# Nanobody mutations against a PadR domain protein

The target is the transcription regulator PadR N-terminal domain-containing protein.

Target sequence: MYFPTSSALIEFLILAVLEQGDSYGYEISQTIKLIANIKESTLYPILKKLEGNSFLTTYSREFQGRMRKYYSLTNGGIEQLLTLKDEWALYTDTINGIIEGSIRHDKN

Starting nanobody, numbered sequentially along its chain: EVQLVESGGGLVQTGDSLRLSCAASGSTERIYDMAWFRQAPGKQRELVARVSIDGIPYYADFAKVRFTISRDTAKQTVYLQMSSLRPEDTAVYYCAVLIGFDDYWGQGTQVTVSS

Predicted structure:
Amino acid sequence: MYFPTSSALIEFLILAVLEQGDSYGYEISQTIKLIANIKESTLYPILKKLEGNSFLTTYSREFQGRMRKYYSLTNGGIEQLLTLKDEWALYTDTINGIIEGSIRHDKN
Amino acid sequence: EVQLVESGGGLVQTGDSLRLSCAASGSTERIYDMAWFRQAPGKQRELVARVSIDGIPYYADFAKVRFTISRDTAKQTVYLQMSSLRPEDTAVYYCAVLIGFDDYWGQGTQVTVSS
Repeated sequence: MYFPTSSALIEFLILAVLEQGDSYGYEISQTIKLIANIKESTLYPILKKLEGNSFLTTYSREFQGRMRKYYSLTNGGIEQLLTLKDEWALYTDTINGIIEGSIRHDKN
Repeated sequence: EVQLVESGGGLVQTGDSLRLSCAASGSTERIYDMAWFRQAPGKQRELVARVSIDGIPYYADFAKVRFTISRDTAKQTVYLQMSSLRPEDTAVYYCAVLIGFDDYWGQGTQVTVSS
């Protein structure tokens, strides 16, 4: 991709994926790969950071002979996601305004 | 390839303790989670405990008081210390690990607790 994807944007996208339901590392990685070439060695520290900030919790289950570690949004994670959606709207509106020429520094 | 070898199972009496061990060998670079599961006859396999690469443990409700999970990163070995064993703890205990997004399983070790 021409535009690099920051870890902050990846954090936001992980929370957005989890808003749709609990998910596990591989499944999360496949969705993130739609916009960023991310490896497990990059994704796992981001997931641990989100867990350490209490934005998500984890549980593990056996399913069809596989061990899967699931991630689930907390109430704090939902609040963070709502904040990031607002920040993203402002960010994208400002960028689009600059691109279109409707937002500029004051000339006069 | 990863190989997991469980040990420490056996036949014990109610109230006894056992320590299970599971050594991982082979391509063990960055084992994220190590875990113990168990399966009693006629039951689904269930998580007993897991421990992260940072050493942070998680326990199923039935295990919180009586069982302790730990890992030795230098030996790539996970332990399950089981105390105050009861007949309902009778099961095959399986070691499992996550390396990246891939899970690997041991063959299991039988724990039998007589009344």

Every structure and every effect on binding described here is a computer prediction, not a measurement.

## R30E

What happens when Arg30 in the binder's CDR1, which has no steady contact with the target, becomes glutamate?

The variant ranks higher and becomes the best design so far. Glu30 forms a salt bridge with target Lys48, so replacing a positive charge with a negative one probably suits this spot. The pose also shifts: binder Tyr32 moves from target Tyr44 to Thr58 and Lys69, while binder Asp33 trades its salt bridge with Lys69 for a hydrogen bond to target Ser60.

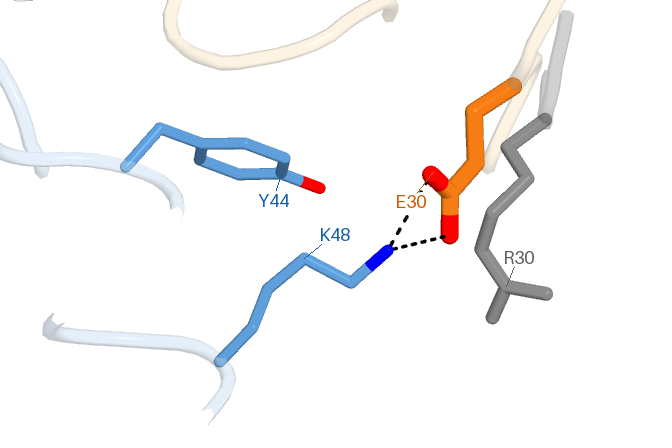
R30E near target Tyr44 and Lys48, with the old binder laid onto the new pose; in close-ups the old side chain is gray, the new one orange and the target's residues blue. Each close-up shows one of several predicted models, with close polar atoms joined by dashes; some don't hold up in repeat predictions, and the text doesn't count them.

## G100M

Binder Gly100, in CDR3, only grazes target Tyr44 and Lys69. How does methionine fare there?

It ranks far lower, with no reliable model of the complex, so Gly100 stays. The longer side chain may lack room among its present neighbours, or the loop may miss glycine's flexibility.

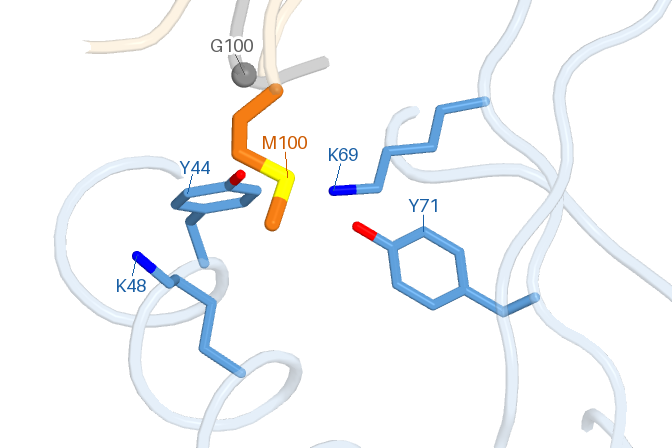
G100M laid onto the earlier design's pose, near target Tyr44, Lys48, Lys69 and Tyr71.

## Y32S/R50N/G100M

What if the same methionine comes with Y32S in CDR1 and R50N in CDR2? Binder Tyr32 hydrogen-bonds to target Thr58 and rests on Lys69. Binder Arg50 hydrogen-bonds to target Ser60 and pairs with Glu62, but lies near the positive Arg61.

This variant ranks higher, and all three mutations are carried forward. Ser32 hydrogen-bonds to target Lys69, Asn50 to the backbone of Ser60, and Met100 lies against Glu40, Ser41 and Tyr44 on a target helix. Since methionine alone ranks far lower, its effect depends on context. The smaller residues at 32 and 50 may let the binder settle so that it fits, though their shares cannot be separated.

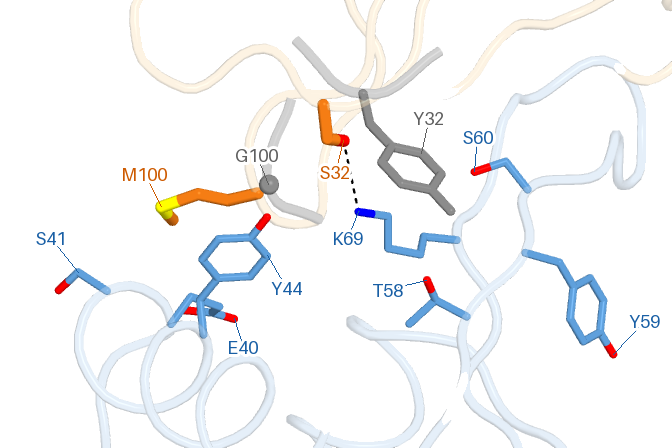
Y32S and G100M with target Glu40, Ser41, Tyr44, Thr58, Ser60 and Lys69.

## S32L/I99V/F101D

Binder Ser32 hydrogen-bonds to target Lys69, binder Ile99 has no lasting contact, and binder Phe101 in CDR3 nestles among target Gly25, Glu40, Leu43, Tyr44 and Leu47. What follows when they become leucine, valine and aspartate?

The design ranks far lower, yields no dependable pose and is set aside. A likely contributor is Asp101, which would put a negative charge in a largely nonpolar pocket beside target Glu40, but any of the mutations could matter.

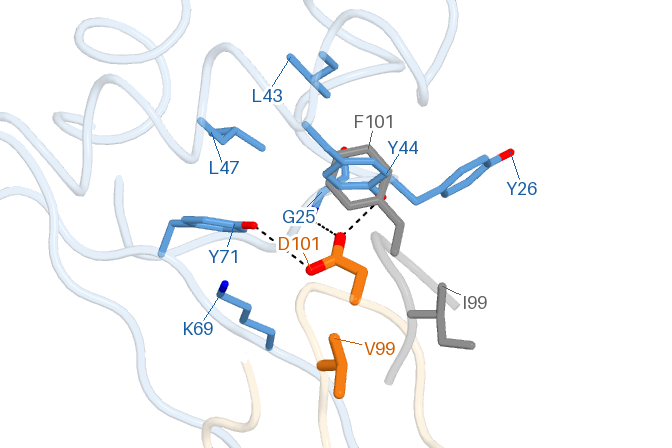
F101D and I99V near target Gly25, Leu43, Tyr44, Leu47 and Lys69.

## F101W

How does that helical pocket respond when binder Phe101 becomes the larger tryptophan?

The variant ranks about the same, and Phe101 is kept. Trp101 touches the same target residues and adds a hydrogen bond to Tyr71, while binder Met100 loses touch with target Ser41. The pocket seems to accept this larger ring without rewarding it.

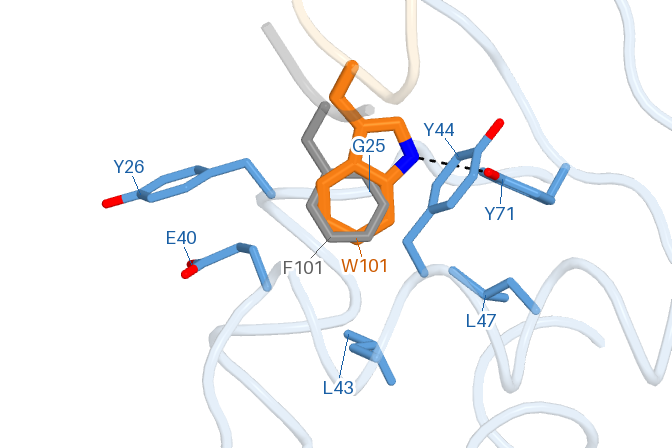
F101W among target Gly25, Glu40, Leu43, Tyr44, Leu47 and Tyr71.

## D33S

In the best design so far, Asp33 of CDR1 hydrogen-bonds to target Ser60, touches Met67 and forms a salt bridge with Lys69. What does serine do in its place?

It ranks lower and is not adopted. Ser33 only brushes target Ser60 and Met67. It probably gives up aspartate's interactions with these strands while being too small to offer packing in return.

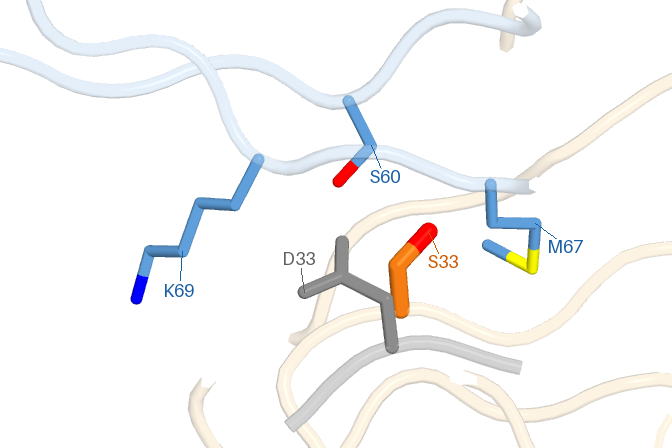
D33S beside target Ser60, Met67 and Lys69.

## S32K

What comes of putting lysine at binder position 32, where serine hydrogen-bonds to target Lys69?

The result ranks far lower, so Ser32 remains. Lys32 lies against target Tyr44, with its charge close to target Lys48. Repulsion between the lysines, together with the lost hydrogen bond, is the likely cause.

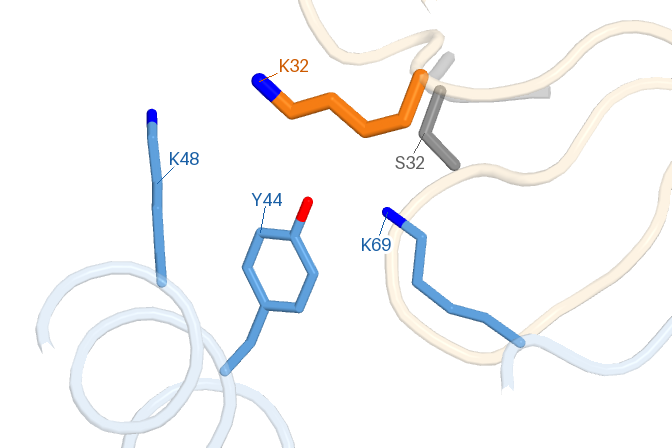
S32K near target Tyr44, Lys48 and Lys69.

## E30S/A35Y/L98M

Binder Glu30 now only skims target Tyr44. Binder Ala35 in CDR1 touches target Met67, and binder Leu98 in CDR3 touches both Met67 and Lys69. How do serine, tyrosine and methionine, respectively, compare?

Together they rank far lower, and none is kept. Ser30 makes no steady contact, and Met98 holds only target Met67. Tyr35 packs against Met67 and hydrogen-bonds to target Ser60, while binder Asp33 loses Ser60 and binder Ser32 loses target Lys69. The bulky tyrosine may displace its neighbours, although its effect is not isolated.

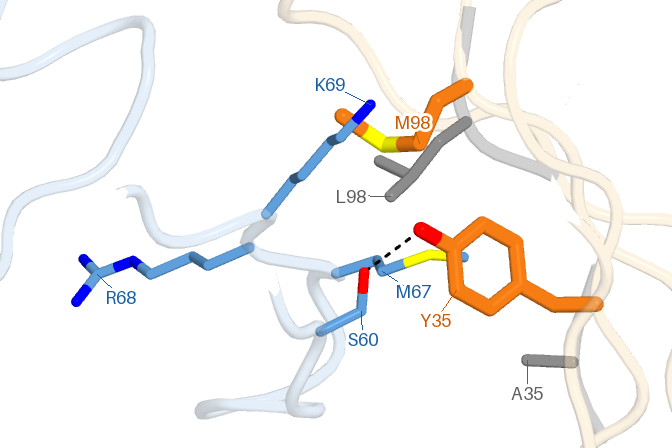
L98M and A35Y against target Ser60, Met67, Arg68 and Lys69.

## D33E/Y58E/A96Y

What if binder Asp33, which engages target Ser60, Met67 and Lys69, becomes glutamate along with Y58E in CDR2 and A96Y in CDR3? Binder Tyr58 leans on target Arg61, and binder Ala96 just reaches target Met67.

The combination ranks far lower and is dropped. No convincing pose emerges, so contacts cannot explain the result. Crowding around target Met67 by the much larger Tyr96 is one possibility.

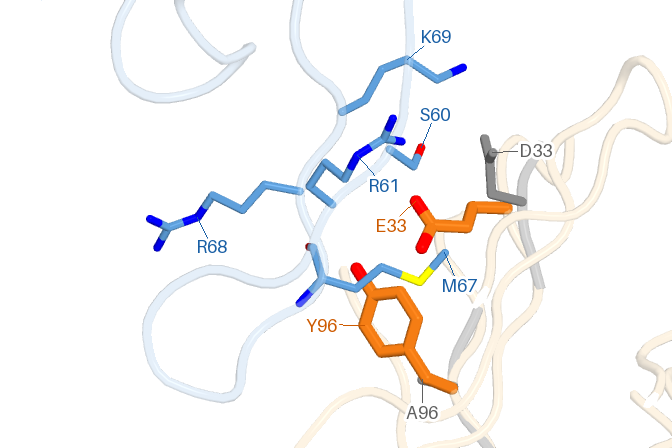
D33E and A96Y laid onto the earlier design's pose, near target Ser60, Arg61, Met67 and Lys69.

## A35V/Y58F/F101A

Binder Ala35 meets target Met67, binder Tyr58 meets target Arg61, and binder Phe101 fills the helical pocket. What is the effect of changing them to valine, phenylalanine and alanine?

This variant ranks far lower, without a trustworthy pose, and the best design so far stands. Alanine would leave the pocket mostly empty, making it the leading suspect, but the other mutations may contribute.

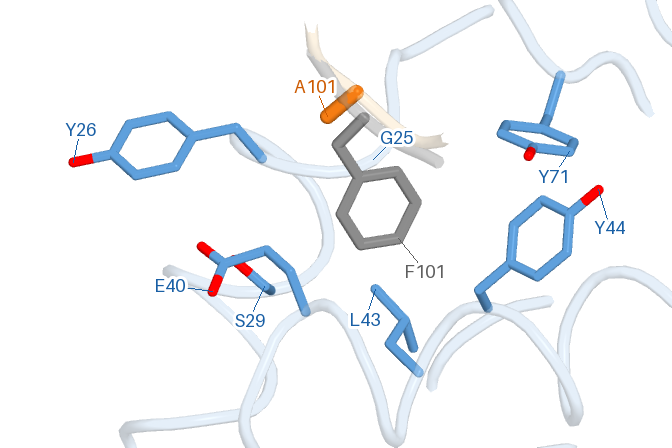
F101A near target Gly25, Glu40, Leu43, Tyr44 and Tyr71.

## D33F

Binder Asp33 has a hydrogen bond to target Ser60 and a salt bridge with Lys69. What happens with phenylalanine, whose side chain can form neither?

The variant ranks higher and takes over as the best design so far. Phe33 spreads across target Thr58, Tyr59, Ser60 and Lys69. Elsewhere, binder Phe37 reaches target Arg66, the backbone of binder Leu47 hydrogen-bonds to target Glu62, and binder Ala96 settles on target Met67. Covering the strands with a flat ring appears to be worth more than the exposed polar interactions it replaces.

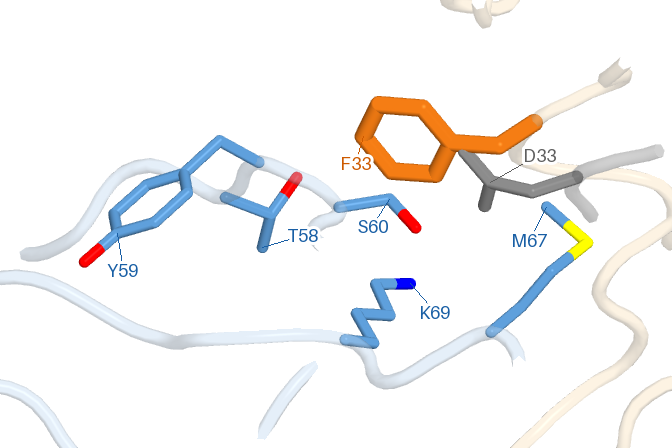
D33F over target Thr58, Tyr59, Ser60, Met67 and Lys69.

## D103Y

Asp103 in the binder's CDR3 touches target Arg66 and Met67, forming a salt bridge with the arginine and a hydrogen bond to the methionine's backbone. How does an aromatic ring do here?

Tyrosine ranks far lower, with no credible pose, and Asp103 is retained. The site probably needs a compact polar group that can reach the backbone, and tyrosine also forfeits the charge pairing.

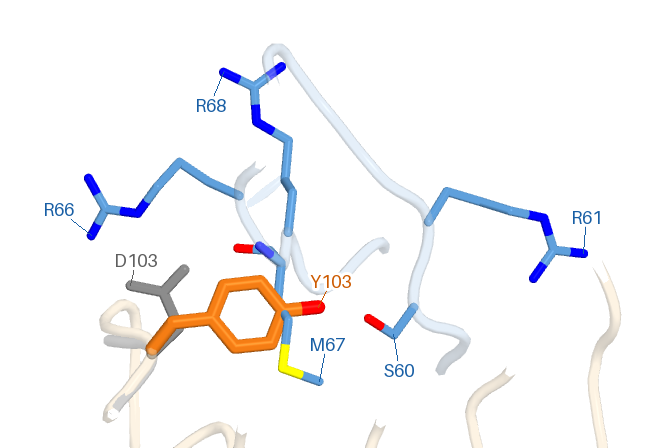
D103Y laid onto the earlier design's pose, near target Arg66, Met67 and Arg68.

## F33L

What changes if binder Phe33, lying across target Thr58, Tyr59, Ser60 and Lys69, becomes leucine?

The design ranks far lower, leaving Phe33 in place. Leu33 touches only target Met67, and the binder loses the contacts of its Phe37 and Leu47 that arrived with the ring. Being hydrophobic is apparently not enough, and the ring's breadth and flatness seem to matter.

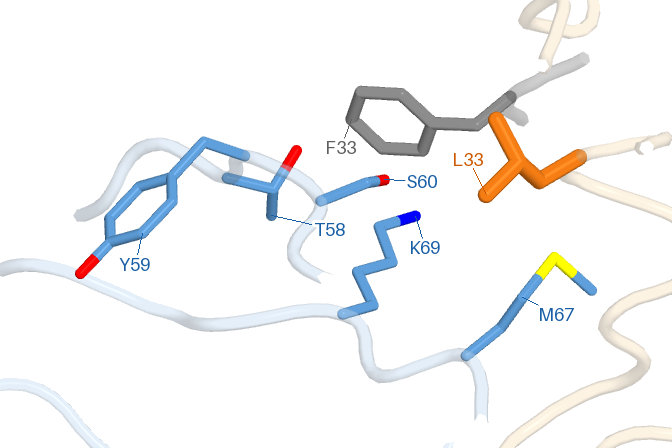
F33L with target Thr58, Tyr59, Ser60, Met67 and Lys69.

## A96G

Binder Ala96 rests its methyl group on target Met67. What does removing that group do?

The ranking is essentially unchanged, and Ala96 stays. Gly96 hardly reaches target Met67, but binder Trp105 now packs against it, which may make up for the loss.

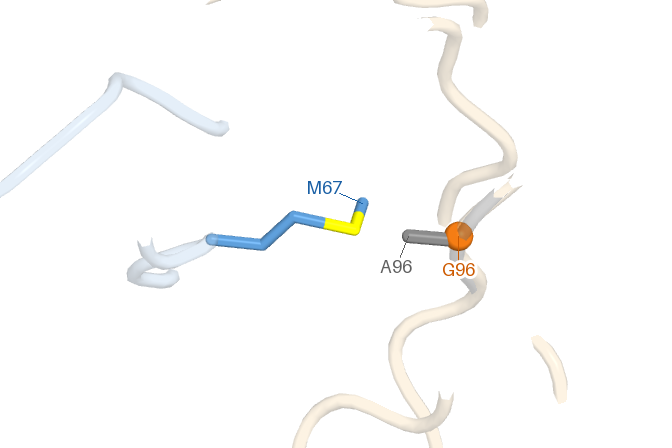
A96G beside target Met67.

## F33S/Y58W/D103N

Binder Phe33 covers the target's strands, binder Tyr58 touches target Arg61, and binder Asp103 grips target Arg66 and Met67. Where do serine, tryptophan and asparagine at these positions leave the design?

It ranks lower and is not carried forward. Ser33 touches only target Met67, while Trp58 still leans on Arg61. Asn103 keeps its packing and the hydrogen bond to the Met67 backbone, but has no salt bridge with Arg66. Losing the ring at 33, the charge at 103, or both could account for the drop.

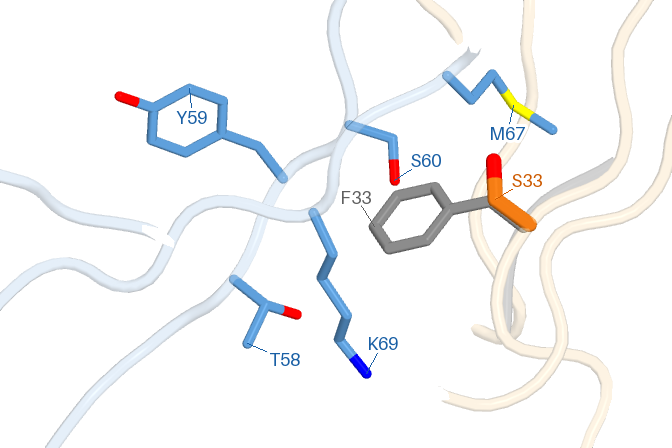
F33S with target Thr58, Tyr59, Ser60, Met67 and Lys69.

## F101Y

Binder Phe101 now contacts target Tyr71 as well as Gly25, Glu40, Leu43, Tyr44 and Leu47. What does adding a hydroxyl to its ring bring?

The variant ranks far lower and gives no reliable pose, so phenylalanine is kept. Size alone is an unlikely reason, since tryptophan is tolerated in an earlier design. A hydroxyl at the ring's tip may clash or be buried without a partner, but there are no contacts to confirm this.

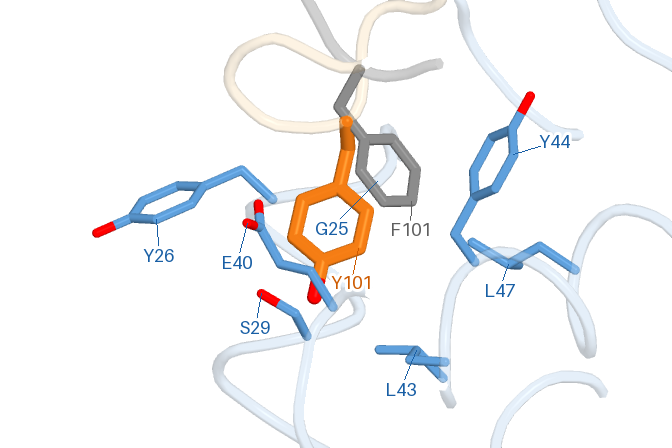
F101Y near target Gly25, Glu40, Leu43, Tyr44 and Leu47.

## N50S

Binder Asn50 hydrogen-bonds to the backbone of target Ser60. How does the shorter serine compare?

It ranks lower, and Asn50 remains. Ser50 makes only faint contact with target Ser60, probably because it cannot span the distance for that hydrogen bond.

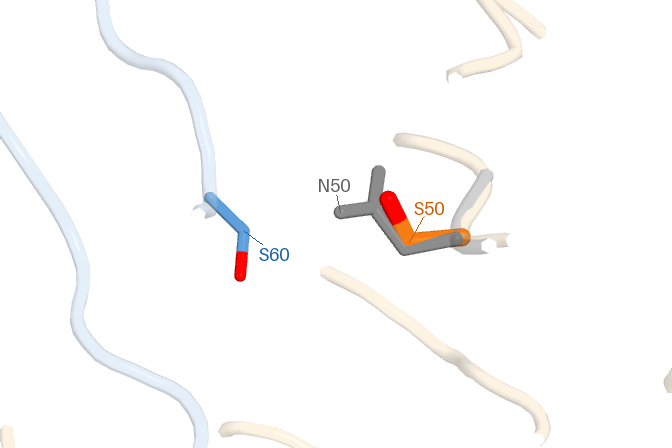
N50S beside target Ser60.

## The final design

The best design overall carries R30E/Y32S/D33F/R50N/G100M. It ranks far higher than the starting nanobody, and its interface is predicted with confidence.

Final sequence: EVQLVESGGGLVQTGDSLRLSCAASGSTEEISFMAWFRQAPGKQRELVANVSIDGIPYYADFAKVRFTISRDTAKQTVYLQMSSLRPEDTAVYYCAVLIMFDDYWGQGTQVTVSS

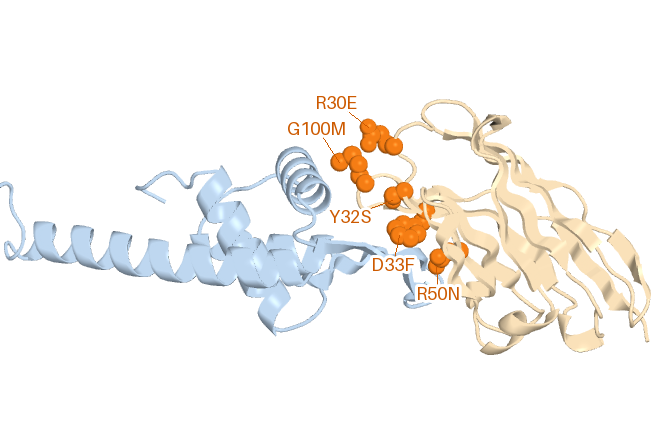
The whole final complex, with the target pale blue, the binder pale orange and the side chains that differ from the start as orange spheres.

## What does this target want from a binder?

On the target's helices, the predictions favor phenylalanine at binder position 101, filling the pocket of Gly25, Glu40, Leu43, Tyr44, Leu47 and Tyr71, with tryptophan comparable where tried. They favor glutamate at binder position 30, opposite target Lys48. Binder Met100 against target Tyr44 is favored only as it arrives here, together with binder Ser32 and Asn50.

On the strands, they favor a flat aromatic ring at binder position 33, asparagine at 50 to reach the backbone of target Ser60, and aspartate at 103 to engage target Arg66 and the Met67 backbone. Binder Ala35, Phe37, Ala96 and Leu98 supply nonpolar packing around target Met67, with glycine tolerated at 96.

The predictions disfavor lysine at binder position 32, leucine or serine at 33, serine at 50, and tyrosine at 101 or 103. Small or charged residues at 101 and bulky ones at 35 or 96 also look risky, though they appear only alongside other mutations.